# Tuning a minibinder against an HTH arsR-type domain-containing protein

The starting design is a 94-residue helical minibinder that rests mainly its second and third helices against the target, an HTH arsR-type domain-containing protein.

Starting design: SIEEMVKDSDPKSTATRILVIEISIEAAKKDKIPAKAERFVRFNLEYAKVLKKYAKLKKHKKKIKKLIKKLKKLLKKVLKKVKAERKKLGLKPN

Target, possibly one domain of the full protein: MNIEHKAMPESPEEMALVHHALENPIRRKMIILMIEGQLTVAEITEAVGESMLDYHLNRLVLARLIEVHEGHIVLTESGKAYGGLVKAQKEKGGADKI

Computed backbone of the complex, before any changes:
């Protein structure tokens, strides 16, 4: 069986997880910081605080946007794609307009 | 289900969900696999329809209606690519 590696969400359940992960403004800030090169849990904690941090990281992991390995963060291909678009949308000011 | 995700319907949540739909439209335009893009666009179209049902503000309903139109247009473009890809591979349409 040759199952293609899934870099982007392919099922309704996976797509729903991405929507849920990106609805939260703290998680959007987190993924932007990761796009900008802050790829340790310590760096993210300093920027957004410790409150609910593990929960937020887990939501991003569940959506397959990141992986966390012993305090280090790796953006997946999906995380790079969505994170770049989240950053681009913030720079356009779209979130403030709505 | 999508309904369970969006039925809380408070205006700040609705505004955020509109943003995610906009991001998803841009992601779908960049996807190079037509069948995957089709599934992605169909999900976001259904998500937008359900979100519109539960949105409380008229301005949000208006915005979502425009996004639904964009998603329908995008779906037509993606379906043309799916059909072209199936023809190139010798597959018959259903």
């Amino acid at each position: 069986m040759n199952i293609e590696h899934k870099a982007m969400p392919e099922s309704p359940e996976e797509m729903a997880l991405v929507h849920h992960a990106l609805e939260n403004p703290i998680r959007r800030k987190m993924i932007i910081l990761m796009i900008e090169g802050q790829l340790t849990v310590a760096e993210i904690t300093e920027a957004v605080g410790e409150s609910m941090l593990d929960y937020h990281l887990n939501r991003l992991v569940l959506a397959r946007l990141i992986e966390v390995h012993e305090g280090h963060i790796v953006l997946t291909e999906s995380g790079k794609a969505y994170g770049g678009l989240v950053k681009a949308q913030k720079e356009k000011g779209g979130a403030d307009k709505i | 289900s999508i309904e369970e995700m969006v039925k809380d319907s408070d205006p700040k949540s609705t505004a955020t969900r509109i943003l995610v739909i906009e991001i998803s439209i841009e992601a779908a335009k960049k996807d190079k696999i037509p069948a995957k893009a089709e599934r992605f666009v169909r999900f976001n179209l259904e998500y937008a329809k359900v979100l519109k049902k539960y949105a409380k503000l008229k301005k949000h309903k208006k915005k979502i209606k425009k996004l639904i139109k964009k998603l329908k247009k995008l779906l037509k473009k993606v379906l043309k690519k799916v059909k072209a890809e199936r023809k190139k591979l010798g597959l018959k349409p259903n």

On binder helix 2, Thr16 and Arg17 meet target Glu23, Val20 lies against target His19 and Leu22, and Ile23 sits on target Tyr82, Leu85 and Val86. On helix 3, Phe40 and Phe43 cover the surface around target Met15, while Asn44 and Tyr47 reach target His19.

Every statement about binding here comes from a prediction, and the structures too are computed rather than measured. Mutations always refer to the binder, and each variant is compared with the working design, the best so far.

## 1. F43L

What happens when Phe43 on helix 3 becomes leucine?

Predicted binding is much weaker. The phenylalanine lies across target Pro12, Met15, Ala16 and His19, and with leucine the binder cannot be placed reliably. Leucine is also hydrophobic, so the patch probably needs the breadth and flat face of the ring.

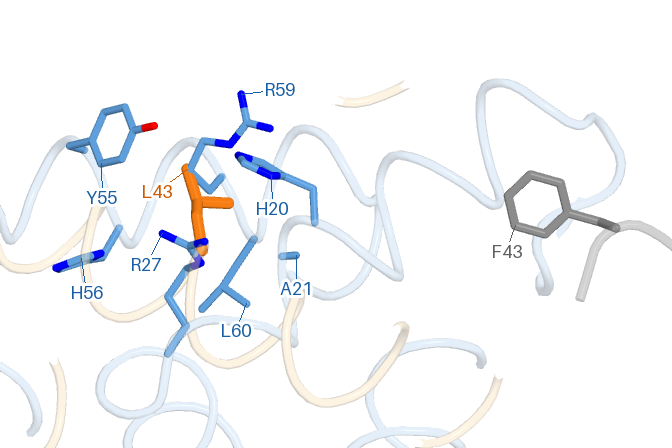
F43L laid onto the earlier design's pose, with the old side chain gray, the new one orange and target residues, including His20, Tyr55 and His56, blue. These views use one predicted model apiece and draw its polar contacts as dashes; the description keeps to bonds found in a majority of the models.

## 2. V20F

How does the design respond to phenylalanine in place of Val20 on helix 2?

The modelled interaction gets much weaker. Valine fits against target His19 and Leu22, whereas the variant has no dependable docking arrangement. A likely reason is that the surfaces approach too closely here to admit a ring.

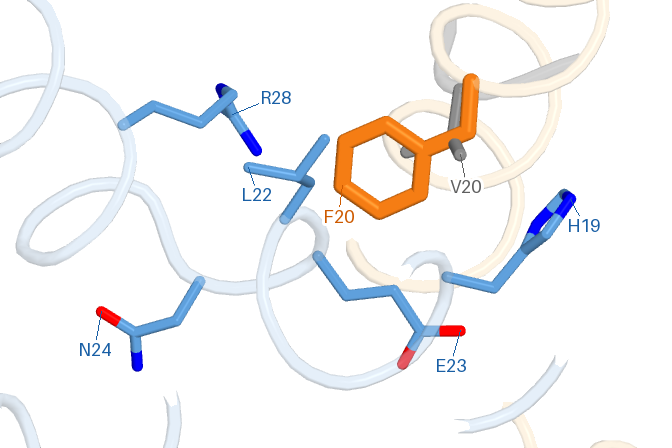
V20F laid onto the earlier design's pose, near target His19, Leu22 and Glu23.

## 3. N44G

What follows from changing Asn44 on helix 3 to glycine?

Predicted binding weakens. Asparagine forms a hydrogen bond to target His19, and with glycine the binder's placement becomes uncertain. Glycine removes that bond but also makes a helix more flexible, so the cost may come from loosening helix 3.

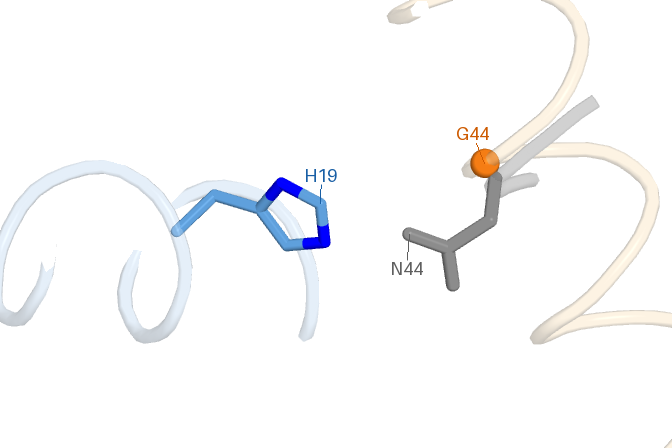
N44G beside target His19.

## 4. E22K

What does reversing the charge of Glu22 on helix 2 do?

The modelled interaction stays about the same. Glutamate's hydrogen bond to target Gln89 gives way to a salt bridge between lysine and target Asp96. One polar contact seems to compensate for the other, and the working design keeps Glu22.

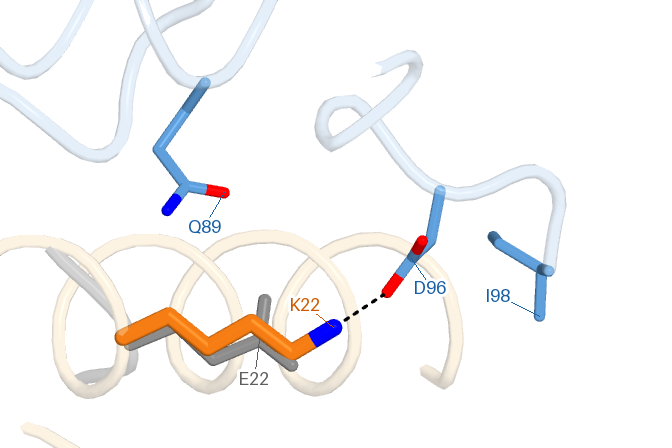
E22K with target Gln89, Asp96 and Ile98.

## 5. E26Y

How does tyrosine fare in place of Glu26, one turn farther along helix 2?

It gives weaker predicted binding. Glutamate only grazes target Leu85, and the tyrosine variant settles into no clear position. The ring may be awkward to accommodate, but so faint an original contact explains little.

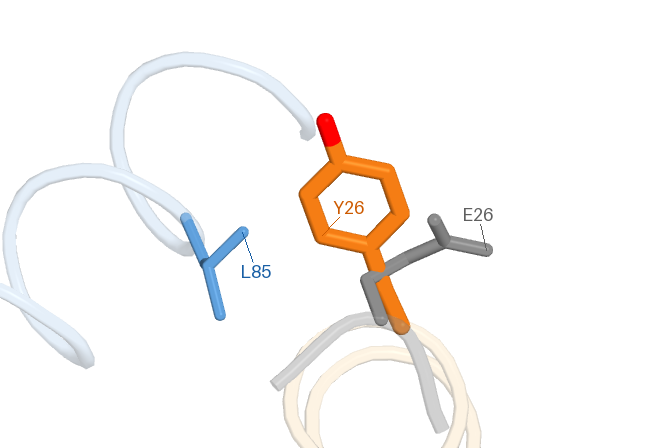
E26Y beside target Leu85.

## 6. N44T

What if Asn44 on helix 3 becomes threonine?

Predicted binding is essentially unchanged, and Asn44 stays. Threonine makes no lasting contact, but binder Ser24 picks up a hydrogen bond to target His19, perhaps replacing the lost one. Asparagine's own bond thus looks dispensable, which fits the idea that glycine's cost involves the backbone.

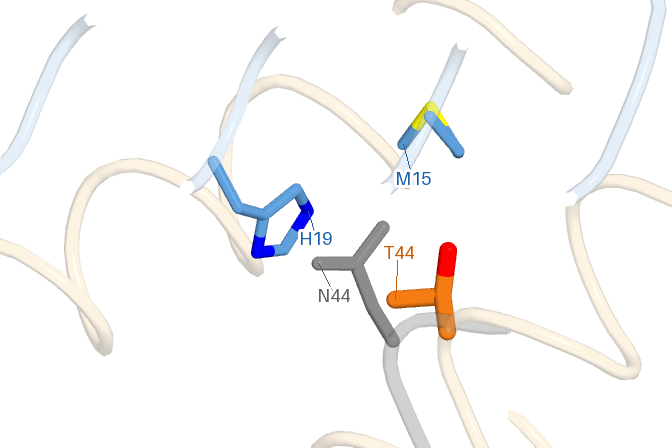
N44T with target Met15 and His19.

## 7. Y47N

What is the effect of exchanging Tyr47 on helix 3 for asparagine?

The modelled interaction gets weaker. Tyrosine leans on target His19, and the variant's fit to the target is left unresolved. Asparagine can form hydrogen bonds but is probably too short to cover the histidine.

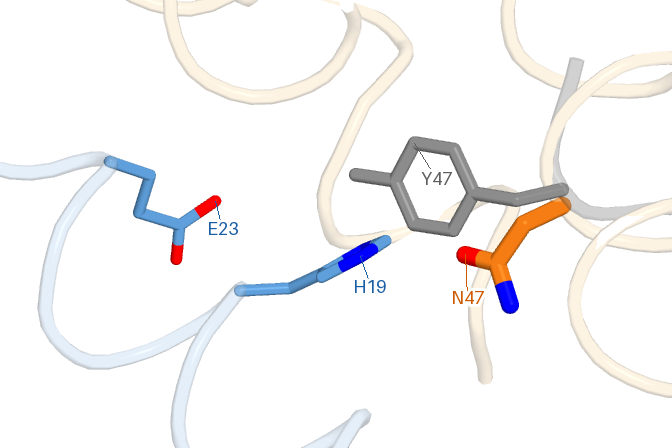
Y47N with target His19 and Glu23.

## 8. R39Y

How does the prediction change when Arg39 on helix 3 becomes tyrosine?

Binding is predicted to be weaker. Arginine just brushes target Glu10 and Met15, and tyrosine leaves the complex poorly defined. Losing a positive charge near the glutamate could matter, though these contacts are too slight to establish that.

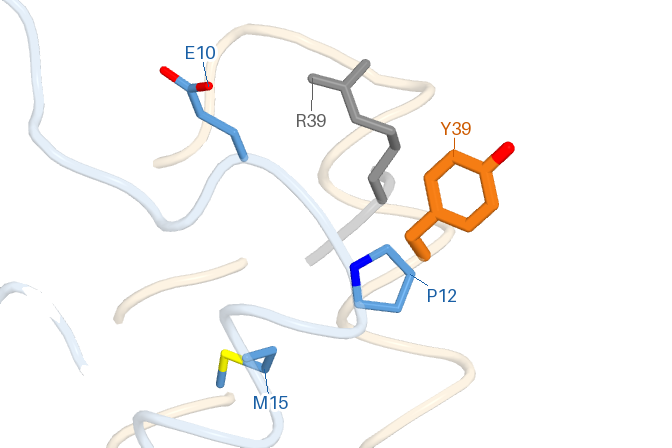
R39Y with target Glu10, Pro12 and Met15.

## 9. F43K

What happens with lysine in place of Phe43 on helix 3?

The modelled interaction becomes far weaker. No trustworthy arrangement replaces the one in which the ring covers target Pro12, Met15, Ala16 and His19. Like leucine, lysine lacks a broad flat face, and burying its charge on this mostly nonpolar patch is presumably costly too.

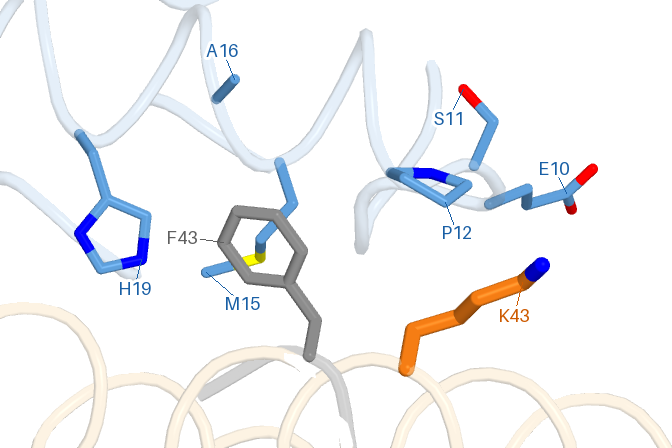
F43K with target Pro12, Met15, Ala16 and His19.

## 10. D31M

What comes of replacing Asp31, in the binder loop between helices 2 and 3, with methionine?

Predicted binding is much stronger. Aspartate has no consistent partner, while methionine nestles against target Met8. Binder Ser24 also gains a hydrogen bond to target His19. That bond appears with N44T as well, without a net benefit, so the new hydrophobic contact is the likelier cause. D31M enters the working design.

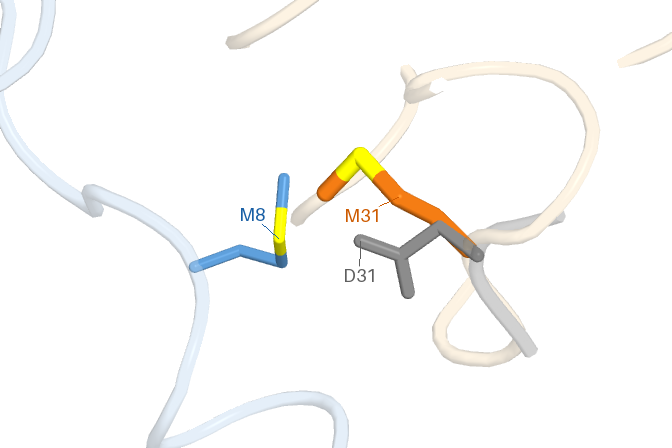
D31M beside target Met8.

## 11. A27W

How does the design respond when Ala27 on helix 2 becomes tryptophan?

The modelled interaction gets much weaker. Alanine lightly touches target Met8, Tyr82 and Leu85. Tryptophan presses on target Met8 and Ala81, but the binder shifts: its Val20 leaves target Leu22 and Glu23, and its Glu22 loses the hydrogen bond to target Gln89. The large ring appears to act as a wedge, gaining local contact at the expense of the wider fit.

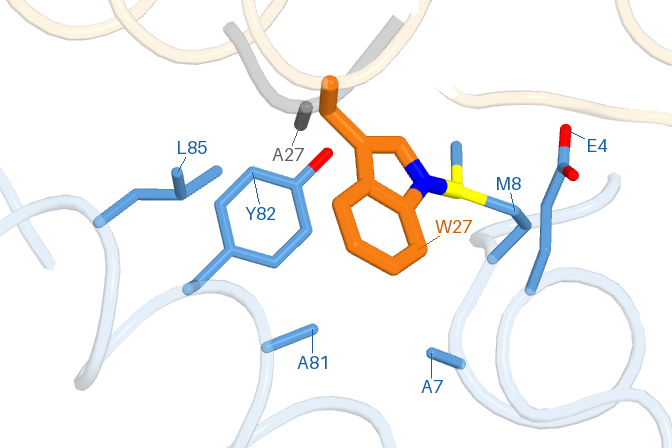
A27W with target Met8, Ala81, Tyr82 and Leu85.

## 12. A15G

What does glycine do in place of Ala15 on helix 2?

It makes predicted binding far weaker. Alanine has no persistent target contact in the current working design, yet the variant cannot be docked with any certainty. Contacts do not explain this. Alanine favors helices, so glycine may destabilize the stretch that presents binder Thr16, Arg17 and Val20.

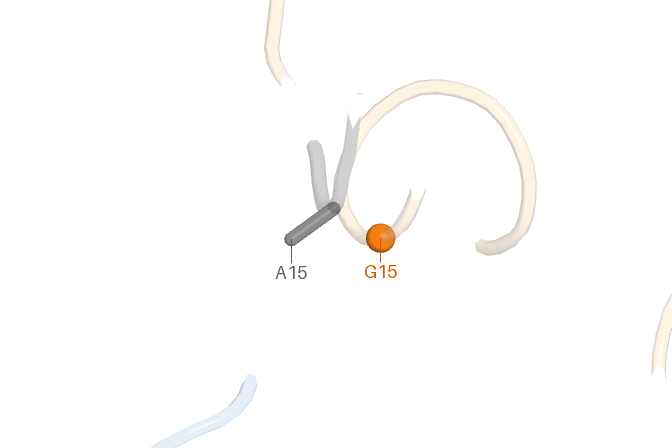
A15G, with no target residue close enough to be drawn.

## 13. K30M

What if Lys30, at the end of helix 2, becomes methionine?

The modelled interaction gets stronger, and K30M is carried forward alongside D31M. Lysine rests on target Leu85, while methionine holds no regular contact in this variant, so the contacts do not account for the gain. Removing a charge beside a hydrophobic target residue is one possible reason.

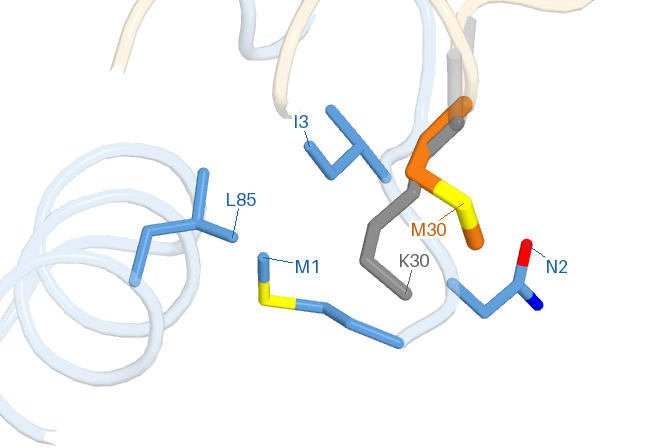
K30M with target Met1, Asn2, Ile3 and Leu85.

## 14. Y47M

How does methionine fare in place of Tyr47 on helix 3?

Predicted binding turns much weaker. Methionine still touches target His19, but the binder moves. Its Thr16 gains contact with target Leu22 and Arg28, and its Ser24 bonds to target Tyr82. Meanwhile, binder Thr16 loses its hydrogen bond to the backbone of target Glu23, binder Arg17 stops packing against that glutamate, and the backbone of binder Leu19 loses its bond to target Gln89. Touching the histidine is apparently not enough to keep the binder aligned.

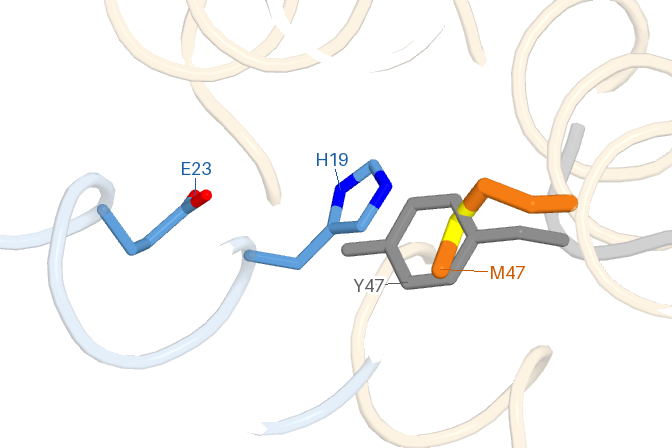
Y47M with target His19 and Glu23.

## 15. I33N

What follows when Ile33 in the binder loop becomes asparagine?

There is little change in the modelled interaction, and Ile33 is retained. Isoleucine's packing and backbone hydrogen bond with target His5 disappear, while binder Leu19 gains contact with target Gly94 and Ala95. Either the changes offset each other or the histidine contact contributes little.

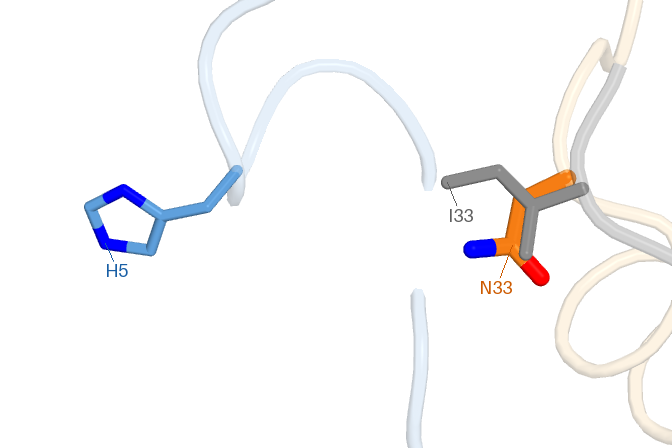
I33N beside target His5.

## 16. Y47R

What is the effect of arginine in place of Tyr47 on helix 3?

Predicted binding holds about level, so Tyr47 stays. Arginine keeps the packing against target His19, adds a hydrogen bond to it and forms a salt bridge with target Glu23. However, binder Met5 leaves target Ala16, and binder Leu19 loses its backbone bond to target Gln89. Taken with asparagine and methionine, this suggests that the position needs both reach and a flat, polar end.

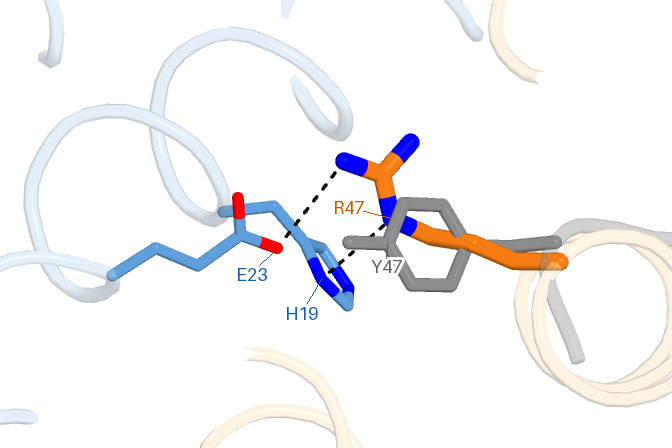
Y47R with target His19 and Glu23.

## 17. T16N

What happens when Thr16 on helix 2 becomes asparagine?

Predicted binding is stronger, and T16N joins the working design. Both residues lie against target Glu23 and form a hydrogen bond to target Arg28, and asparagine actually gives up threonine's bond to the glutamate's backbone. Its amide may meet the arginine at a better angle, but the contacts alone do not explain the improvement.

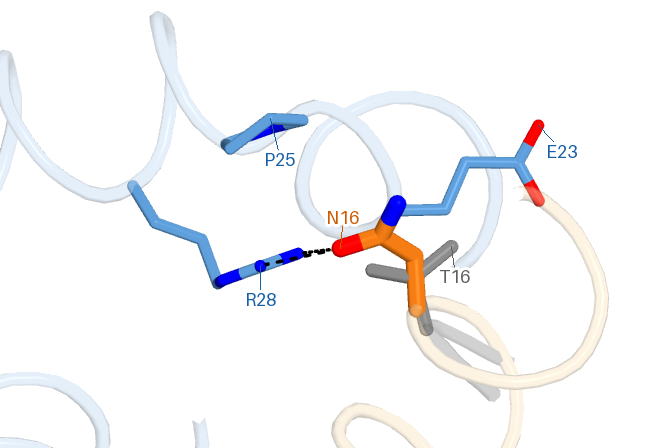
T16N with target Glu23, Pro25 and Arg28.

## 18. A15M

How does the design respond to methionine in place of Ala15 on helix 2?

The modelled interaction is about as strong as before, and Ala15 remains. In this working design alanine touches target Ile98, whereas methionine finds no stable partner. Both residues favor helices and glycine does not, so supporting the helix seems to matter more here than the contact.

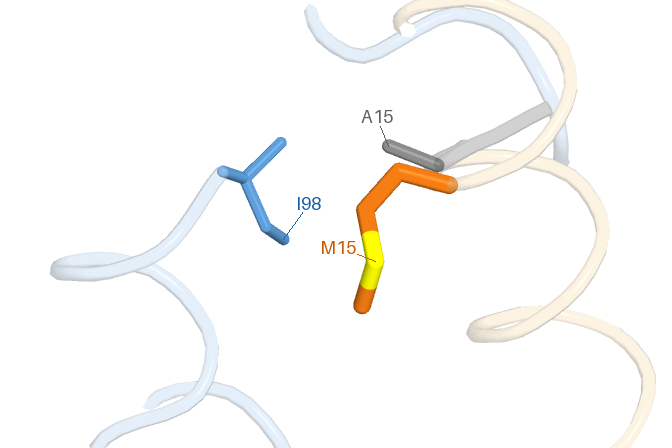
A15M beside target Ile98.

## 19. R17M

What comes of exchanging Arg17 on helix 2 for methionine?

Predicted binding is much the same, and the mutation is not kept. Methionine loses the salt bridge to target Glu23 but still lies against that residue, and binder Ala27 gains contact with target Met8. The charge appears dispensable, perhaps because a salt bridge must compete with water.

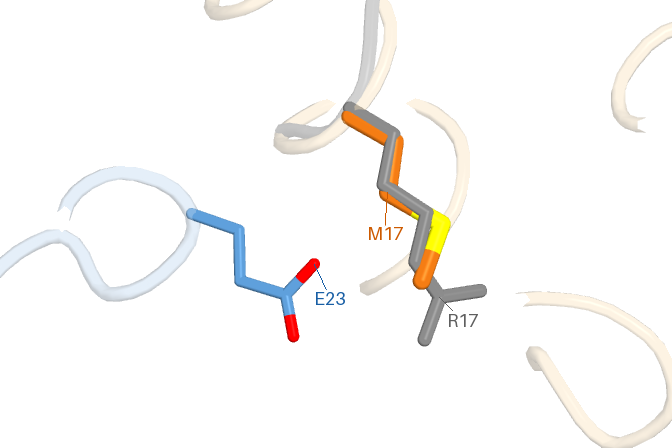
R17M beside target Glu23.

## What this target wants from a binder

The best design carries T16N, K30M and D31M. Its predicted binding is much stronger than that of the start, and its interface is modelled with confidence. In this complex, binder Met30 does lie against target Leu85.

Final design: SIEEMVKDSDPKSTANRILVIEISIEAAKMMKIPAKAERFVRFNLEYAKVLKKYAKLKKHKKKIKKLIKKLKKLLKKVLKKVKAERKKLGLKPN

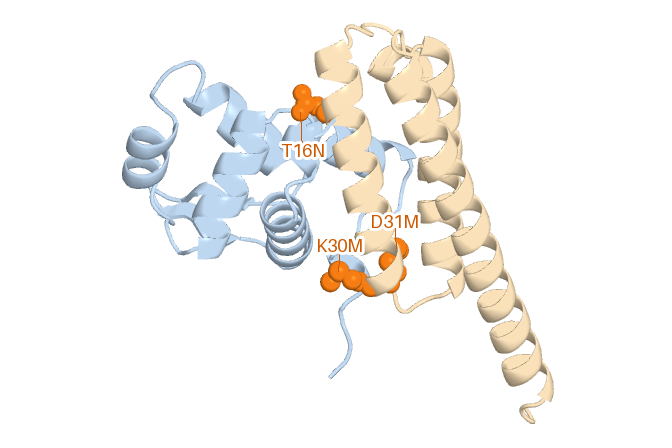
The whole final complex, with the target pale blue, the binder pale orange and the side chains changed by T16N, K30M and D31M as orange spheres.

The predictions favor a closely fitted, largely hydrophobic interface. Binder position 43 calls for a broad aromatic ring over target Pro12, Met15, Ala16 and His19. Position 47 suits tyrosine or arginine, long residues with flat, polar ends that reach target His19. Compact side chains at binder positions 20 and 27 seem to let helix 2 sit close. Binder Leu19, Ile23 and Phe40 supply further packing, though no variant tests them.

Around this core, the predictions favor methionine at binder position 31, against target Met8, which gives the largest gain. They also prefer methionine at binder position 30 near target Leu85, and asparagine at binder position 16 near target Arg28. Binder positions 17, 22, 33 and 44 each tolerate a substitution that gives up an original contact.

The changes to avoid, by these predictions, are glycine at helical binder positions 15 and 44, large rings at 20 and 27, tyrosine at 26 and 39, leucine or lysine at 43, and asparagine or methionine at 47.